Scientist: How does a small helical protein grip strands where valines and leucines alternate with serines and threonines? It has to cover greasy side chains while leaving the hydroxyls and exposed backbone with hydrogen-bond partners. Our target is the muscle M-line assembly protein unc-89, and our minibinder has 92 residues.

The target sequence is: MRLLAVVSKLTGVSTTVESSAVTLNAPSIVKLSVARDEISQLTRINQDLMVTLHSGETITIKNFYVTNDLGASQLVWRKAMARYGG

The starting binder is: MSVEEKIKKAVKELEKLLKKLIKYRSGKKGEMPHKDANRMDQLMNMLIKIAKKDKKKARKILKAIKRIQRKLPAVADPNKVLISRLEKILSQ

Modelled complex:
């Protein structure tokens, strides 16, 4: 599973992570490489967000719900492209 | 290690990472590794934690960060956020 782009709201730095888990050290924009309909469930566990896919695979974003004066983290998914004929 | 030593090391490491960021943003190397970006966040948060506990240290940290910003004007935005947070702490 291909993964995650993380943009820190503290530094503006964008990175790509190939992993089932990522730890945020600042409020961040987290971009998933999956479309919205591939997501089965979004679950909050303490300060963490667990994203469950319909495949059963999980992605854990630690500290997703931690906020400060820079605001809160945001989850963004890949836009589904419309295809004619489909 | 003393708090003063921790500050000096963190500021030095942050400057090194900011120099590295300039190389990535200039297009010479693609994306900064997540490990390095995450470490920048960690260092800035550590400096803020220290500054909240001791205003004398906050002033020293602010002076050091402003010096880095003058040395590295090409990457001003991370330092602007840190400077703003430090100034808020000092203004309370």
């Amino acid at each position: 599973m291909r993964l995650l782009a993380v943009v820190s709201k503290l530094t503006g730095v964008s990175t790509t992570v190939e992993s089932s888990a990522v730890t945020l050290n600042a409020p961040s924009i987290v971009k998933l490489s999956v479309a919205r309909d591939e997501i089965s469930q979004l679950t909050r566990i303490n300060q963490d967000l667990m994203v469950t896919l319909h495949s059963g695979e999980t992605i854990t974003i630690k500290n997703f719900y931690v906020t400060n004066d820079l605001g809160a983290s945001q989850l963004v998914w890949r836009k589904a492209m419309a295809r004619y004929g489909g | 290690m003393s708090v003063e030593e921790k500050i000096k090391k963190a500021v030095k490491e942050l400057e090194k990472l900011l120099k590295k960021l300039i190389k990535y943003r200039s297009g010479k190397k693609g994306e900064m590794p997540h490990k390095d970006a995450n470490r920048m966040d960690q260092l800035m948060n550590m400096l803020i934690k220290i500054a909240k506990k001791d205003k004398k240290k906050a002033r020293k940290i602010l002076k050091a960060i402003k010096r880095i910003q003058r040395k590295l004007p090409a990457v001003a935005d991370p330092n602007k956020v840190l400077i703003s947070r430090l100034e808020k702490i000092l203004s309370q």

Colleague: Every structure and every change in binding here comes from a model's prediction, not from measurement. Each round alters the binder and is compared with the running best, initially the starting design.

Scientist: Round one is H34Y, in helix 2. The histidine rests against target V6, T15, V17 and V22 and hydrogen-bonds to T15. What happens?

Colleague: The calculation is indifferent, so histidine stays. Tyrosine gives up target V6 but hydrogen-bonds to the backbone of T23, and its own backbone bonds to T15. Binder M32 and A37 also engage T15. The gains and losses may simply cancel.

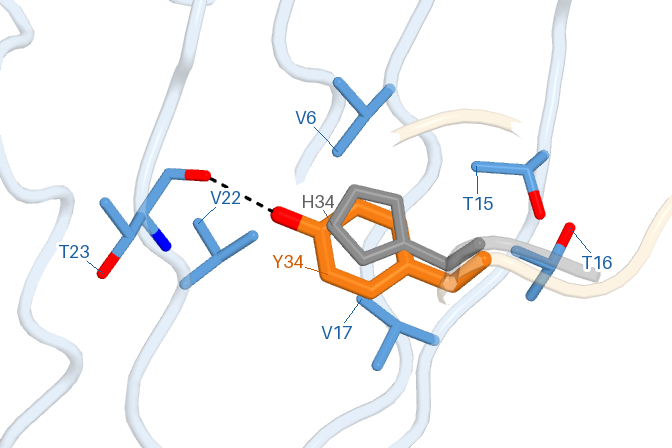
H34Y beside target V6, T15, T16, V17, V22 and T23, with the old side chain gray, the new one orange and target residues blue. The close-ups each come from a single predicted structure, whose polar contacts are dashed; only those that persist from model to model count as bonds in the text.

Scientist: What about E31R? This loop glutamate lies along target T15 and T16, hydrogen-bonding to T16 and its backbone.

Colleague: It is neither favored nor disfavored, and glutamate remains. The arginine variant has no reliable placement, so its contacts can't explain the tie.

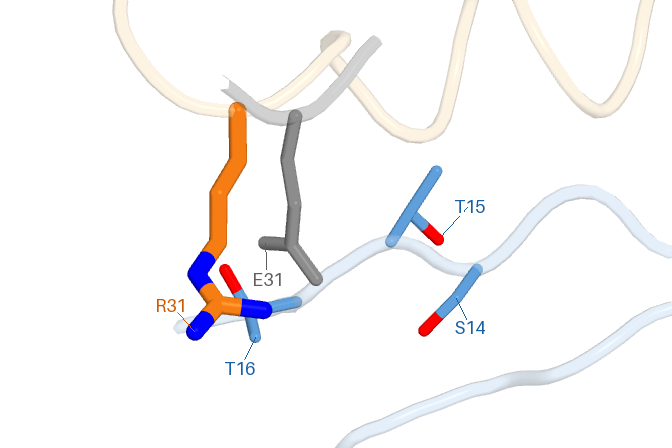
E31R with target S14, T15 and T16.

Scientist: In helix 4, binder P78 sits against target T11. How does P78L fare?

Colleague: It comes out about level and isn't kept. Leucine reaches target V13 as well as T11, but binder N38 loses its bond to target N25 and binder M40 leaves T11. The extra reach seems to be paid for elsewhere.

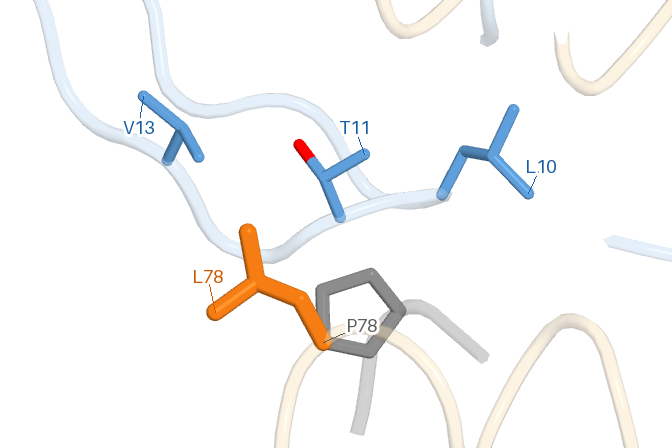
P78L with target L10, T11 and V13.

Scientist: Also in helix 4, R85 forms a salt bridge with target D69. And R85M?

Colleague: That is favored by the calculation and becomes the running best. Methionine lies against target L10 and L70, while binder V81 eases off L10. Covering leucines is probably worth more here than a salt bridge, for which water competes.

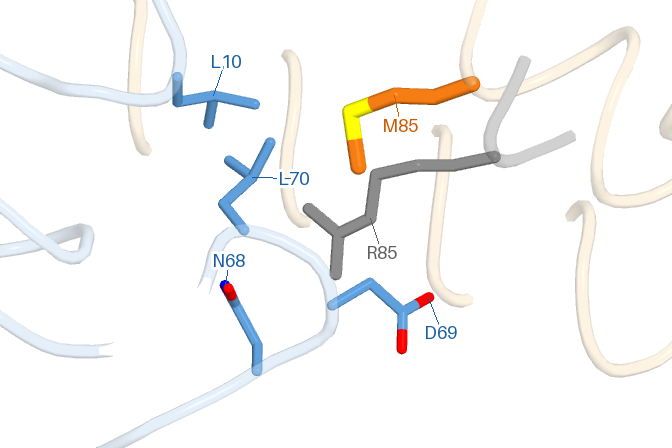
R85M with target L10, N68, D69 and L70.

Scientist: Next is R25Q/M32E/N45R. Binder R25 grazes target G12 and V13, M32 brushes V13 and T15, and N45 hydrogen-bonds to the backbone of target N25.

Colleague: The calculation strongly disfavors the set, so it is dropped. No dependable pose emerges, and the blame can't be assigned to any one replacement.

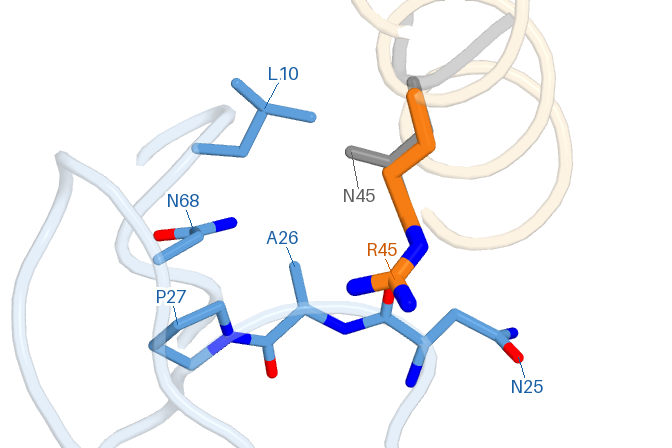
N45R with target L10, N25, A26, P27 and N68.

Scientist: L21, in helix 1, leans on target V13. What does L21F do?

Colleague: It is disfavored, and leucine stays. The variant's placement is uncertain, so I can only suggest that a rigid ring fits this spot less well.

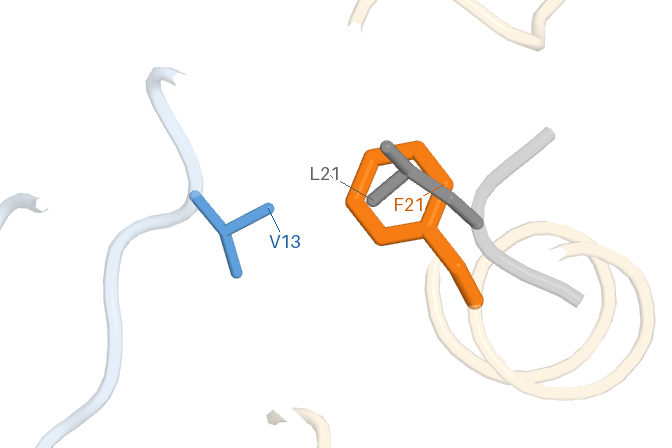
L21F with target V13.

Scientist: Then L21A/E31P/K52Q? L21 meets target V13, E31 holds T15 and T16, and in the running best K52 has a salt bridge to target D69.

Colleague: Together they are heavily disfavored and discarded, with no trustworthy pose. Alanine shortens a greasy side chain, proline removes hydrogen-bonding groups and glutamine removes a charge. Any of those could contribute.

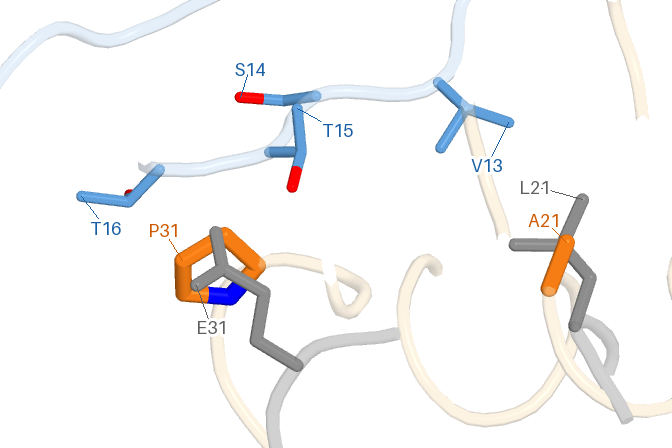
E31P and L21A with target V13, S14, T15 and T16.

Scientist: D41, in helix 2, hydrogen-bonds to target S8 and touches N25. How about D41N?

Colleague: The calculation disfavors it, so aspartate is retained. The model can't settle on a pose. Since the two side chains are nearly the same size, the charged carboxylate may be the better partner for the serine hydroxyl.

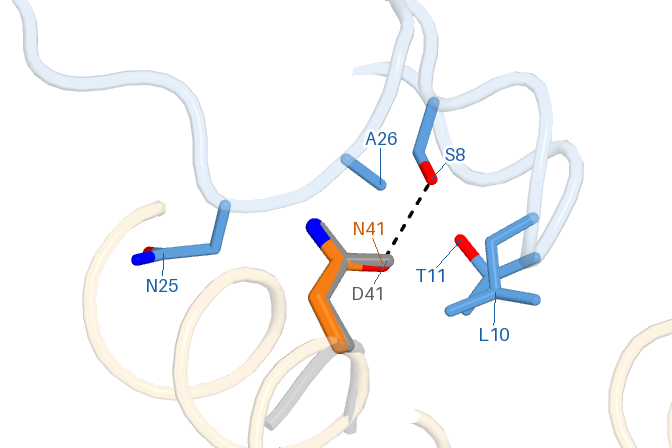
D41N with target S8, L10, T11, N25 and A26.

Scientist: Now D41F/N45R/P78V. D41 contacts target S8 and N25, N45 bonds to the N25 backbone, and P78 meets T11.

Colleague: This combination is strongly disfavored and set aside, again without a credible placement. Losing the aspartate could matter, given D41N, but N45R has also appeared in another disfavored set, and the effects can't be separated.

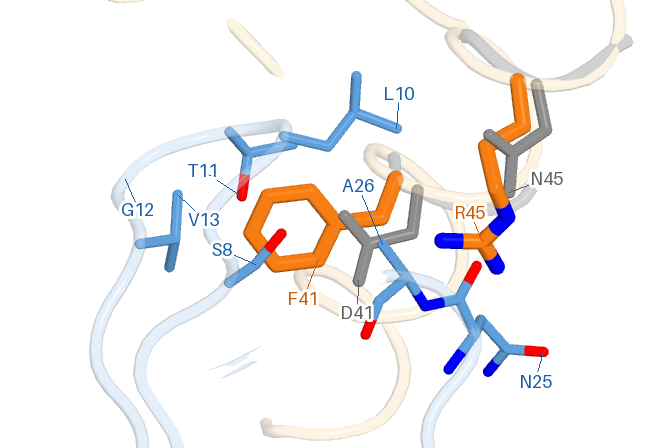
D41F/N45R laid onto the earlier design's pose, with target S8, L10, T11, G12, V13, N25 and A26.

Scientist: H34Y returns, this time alongside M85. Histidine still covers target V6, T15, V17 and V22 and bonds to T15.

Colleague: The calculation has no real preference, and the running best stands. Tyrosine again trades target V6 for a bond to the T23 backbone, while binder D41 slips off N25. It looks like another even exchange.

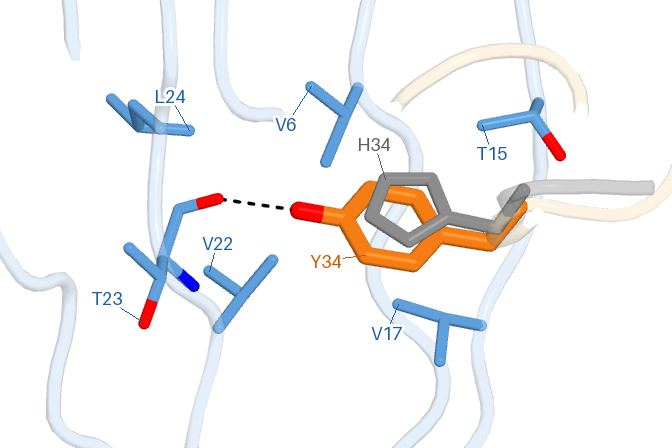
H34Y with target V6, T15, V17, V22, T23 and L24.

Scientist: What of M32N alone? That loop methionine only brushes target V13 and T15.

Colleague: It is sharply disfavored by the calculation and isn't adopted. No clear pose results, and such light contacts don't explain so large a drop. Methionine may support the loop's shape, which would also fit the result for the set containing M32E.

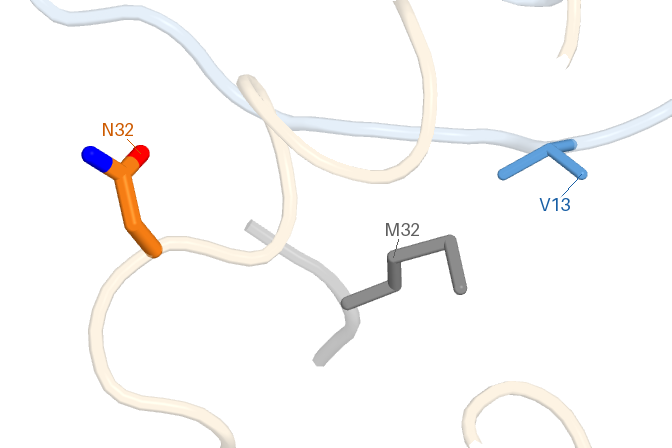
M32N laid onto the earlier design's pose, with target V13.

Scientist: V81, in helix 4, now just grazes target L10. What comes of V81G?

Colleague: The calculation strongly favors it, making it the running best. Glycine also hardly meets L10. Binder N38 gains a backbone bond to target N25 and P78 reaches V13, while Q42 leaves N25, K52 loses D69 and M85 leaves L10. That mixture doesn't readily explain the gain. Removing the side chain may let the helices settle better, even though glycine usually destabilizes a helix.

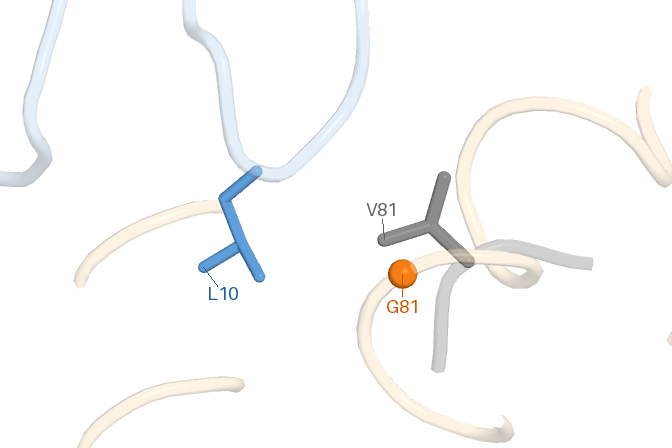
V81G with target L10.

Scientist: With that background, P78 touches target T11 and V13. And P78A?

Colleague: It is favored and carried forward. Alanine only skims target L10 and T11, and binder M40 leaves T11, but binder L21 regains V13. A small side chain here may give the neighbors room to seat themselves.

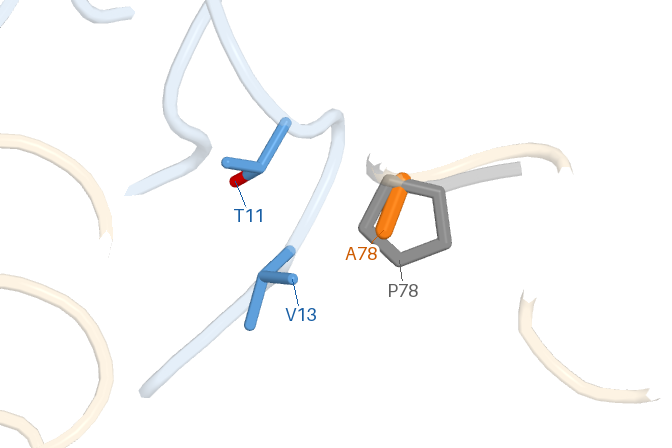
P78A with target T11 and V13.

Scientist: A37, in helix 2, makes faint contact with target V13 and T15. What about A37T?

Colleague: This one is disfavored, so alanine stays. Threonine presses more fully on both. Binder M32 gains a backbone bond to T15 and Q42 returns to target N25, but H34 loses its bond to T15 and N38 its backbone bond to N25. The branched side chain may nudge the helix out of position.

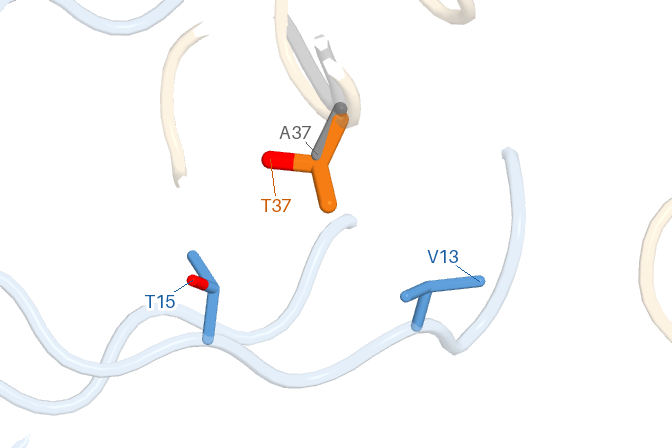
A37T with target V13 and T15.

Scientist: And P33S, where the loop proline lightly touches target T15?

Colleague: The calculation registers essentially no change, and proline is kept. Serine makes the same glancing contact, suggesting that this side chain contributes little.

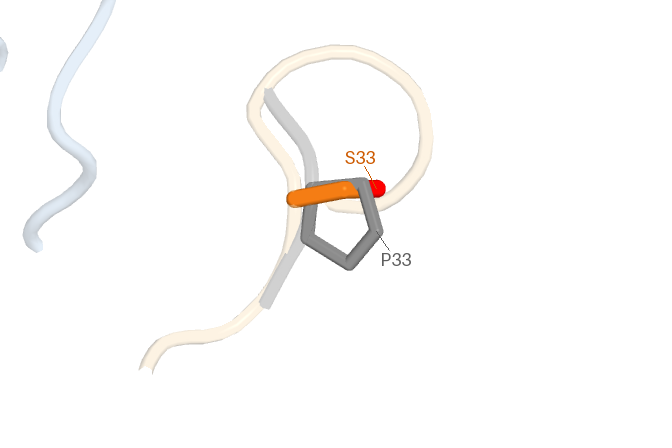
P33S, with no target residue close enough to be drawn.

Scientist: Next comes H34Y/N45T/Q69R. H34 covers target V6, T15, V17 and V22, N45 bonds to the N25 backbone, and binder Q69, in helix 3, has no lasting target contact.

Colleague: The trio is favored by the calculation and becomes the running best. Tyrosine now keeps the whole patch, V6 included, while bonding to T15 and the T23 backbone. T45 preserves the N25 bond, and R69 has no steady partner on the target. Binder M32 adds a backbone bond to T15, M40 meets T11 and Q42 meets N25. Broader coverage may be the reason, but no replacement can take the credit, especially as H34Y alone is neutral in earlier backgrounds.

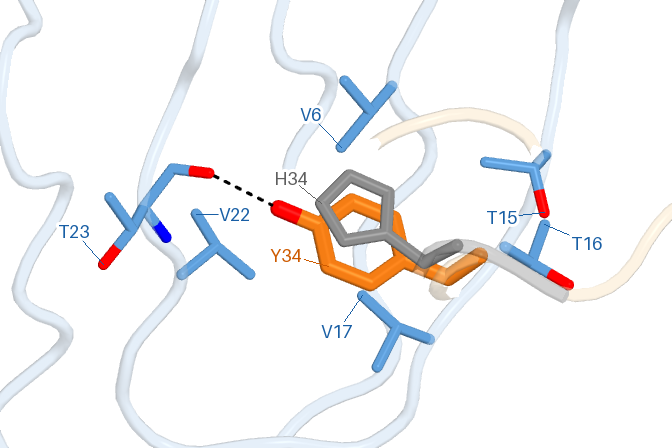
H34Y with target V6, T15, T16, V17, V22 and T23.

Scientist: How about R25K/E31Q/D41R? R25 skims target V13, E31 holds T15 and T16, and D41 bonds to S8 while touching N25 and A26.

Colleague: The calculation disfavors this by a wide margin, and it is dropped. There is no convincing pose. Reversing the charge at binder position 41 is a plausible cause, although it isn't isolated.

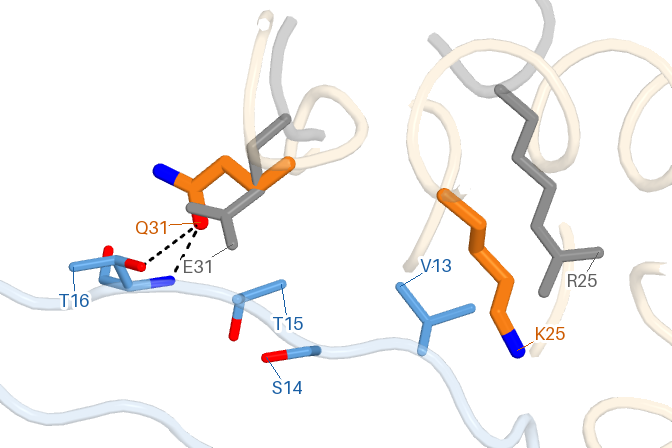
E31Q and R25K with target V13, S14, T15 and T16.

Scientist: A78 has only slight contact with target L10 and T11. What does A78M bring?

Colleague: It is disfavored, leaving alanine in place. Methionine rests on T11, but binder L21 loses target V13, and M32 and Y34 lose their backbone bonds to T15. As with leucine at this position, added bulk seems to cost contacts elsewhere.

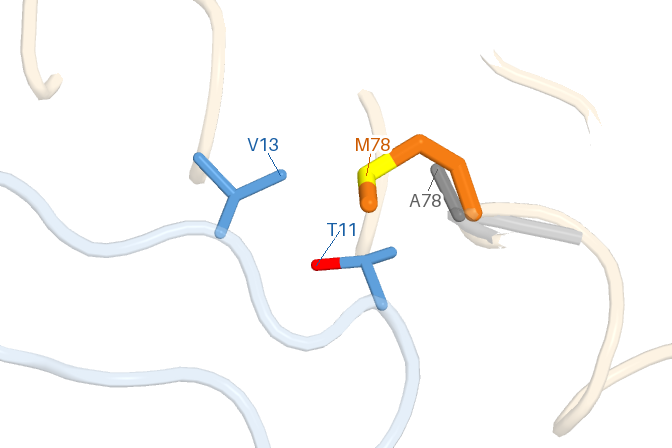
A78M with target T11 and V13.

Scientist: M40, in helix 2, lies against target T11. And M40F?

Colleague: The calculation disfavors it, and methionine remains. The ring contacts target T11 and V13, and binder M32 also reaches V13. However, Y34 loses target V6 and N38 loses its bond to the T23 backbone. The ring may tilt helix 2 away from those partners.

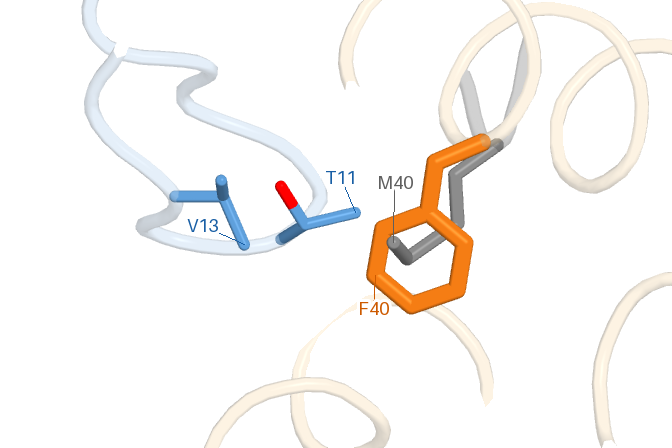
M40F with target T11 and V13.

Scientist: So which design is best overall?

Colleague: The one from round sixteen, carrying H34Y/N45T/Q69R/P78A/V81G/R85M. It is strongly favored over the start and its interface is confidently predicted, though whether it really binds is unknown.

Its sequence is: MSVEEKIKKAVKELEKLLKKLIKYRSGKKGEMPYKDANRMDQLMTMLIKIAKKDKKKARKILKAIKRIRRKLPAVADANKGLISMLEKILSQ

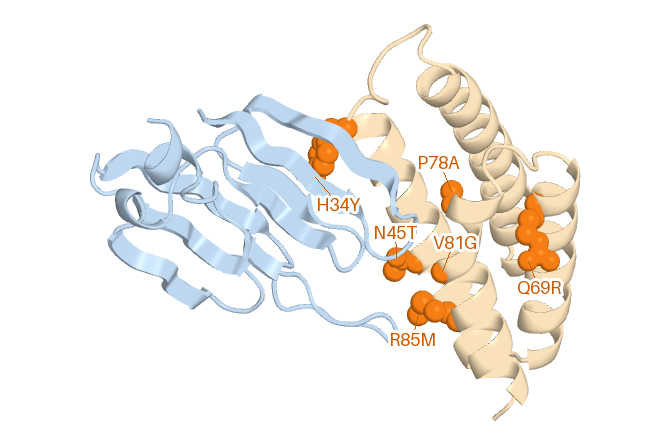
The final complex, with the target pale blue, the binder pale orange and the side chains that differ from the start as orange spheres.

Scientist: What does this target want from a binder?

Colleague: The predictions favor an interface carried by helix 2. It has an aromatic ring at 34 over target V6, T15, V17 and V22, and aspartate at 41 facing S8. Polar N38, Q42 and T45 gather around target N25, while nonpolar M40, M44 and I48 cover the L10 and T11 loop.

Around that, they favor leucine at binder position 21 against target V13 and methionine at 32, whose backbone bonds to T15. Binder E31 bonds to target T16, although arginine scores similarly. In helix 4 they favor alanine at 78, glycine at 81 and methionine at 85, which ends up against target N68, D69 and L70, with binder K88 supplying the salt bridge to D69.

They argue against giving up the aspartate at 41, putting a short polar side chain at 32, or adding bulk at 21, 37, 40 or 78. On this surface, a larger side chain that gains a local contact often does so at the expense of predicted hydrogen bonds elsewhere.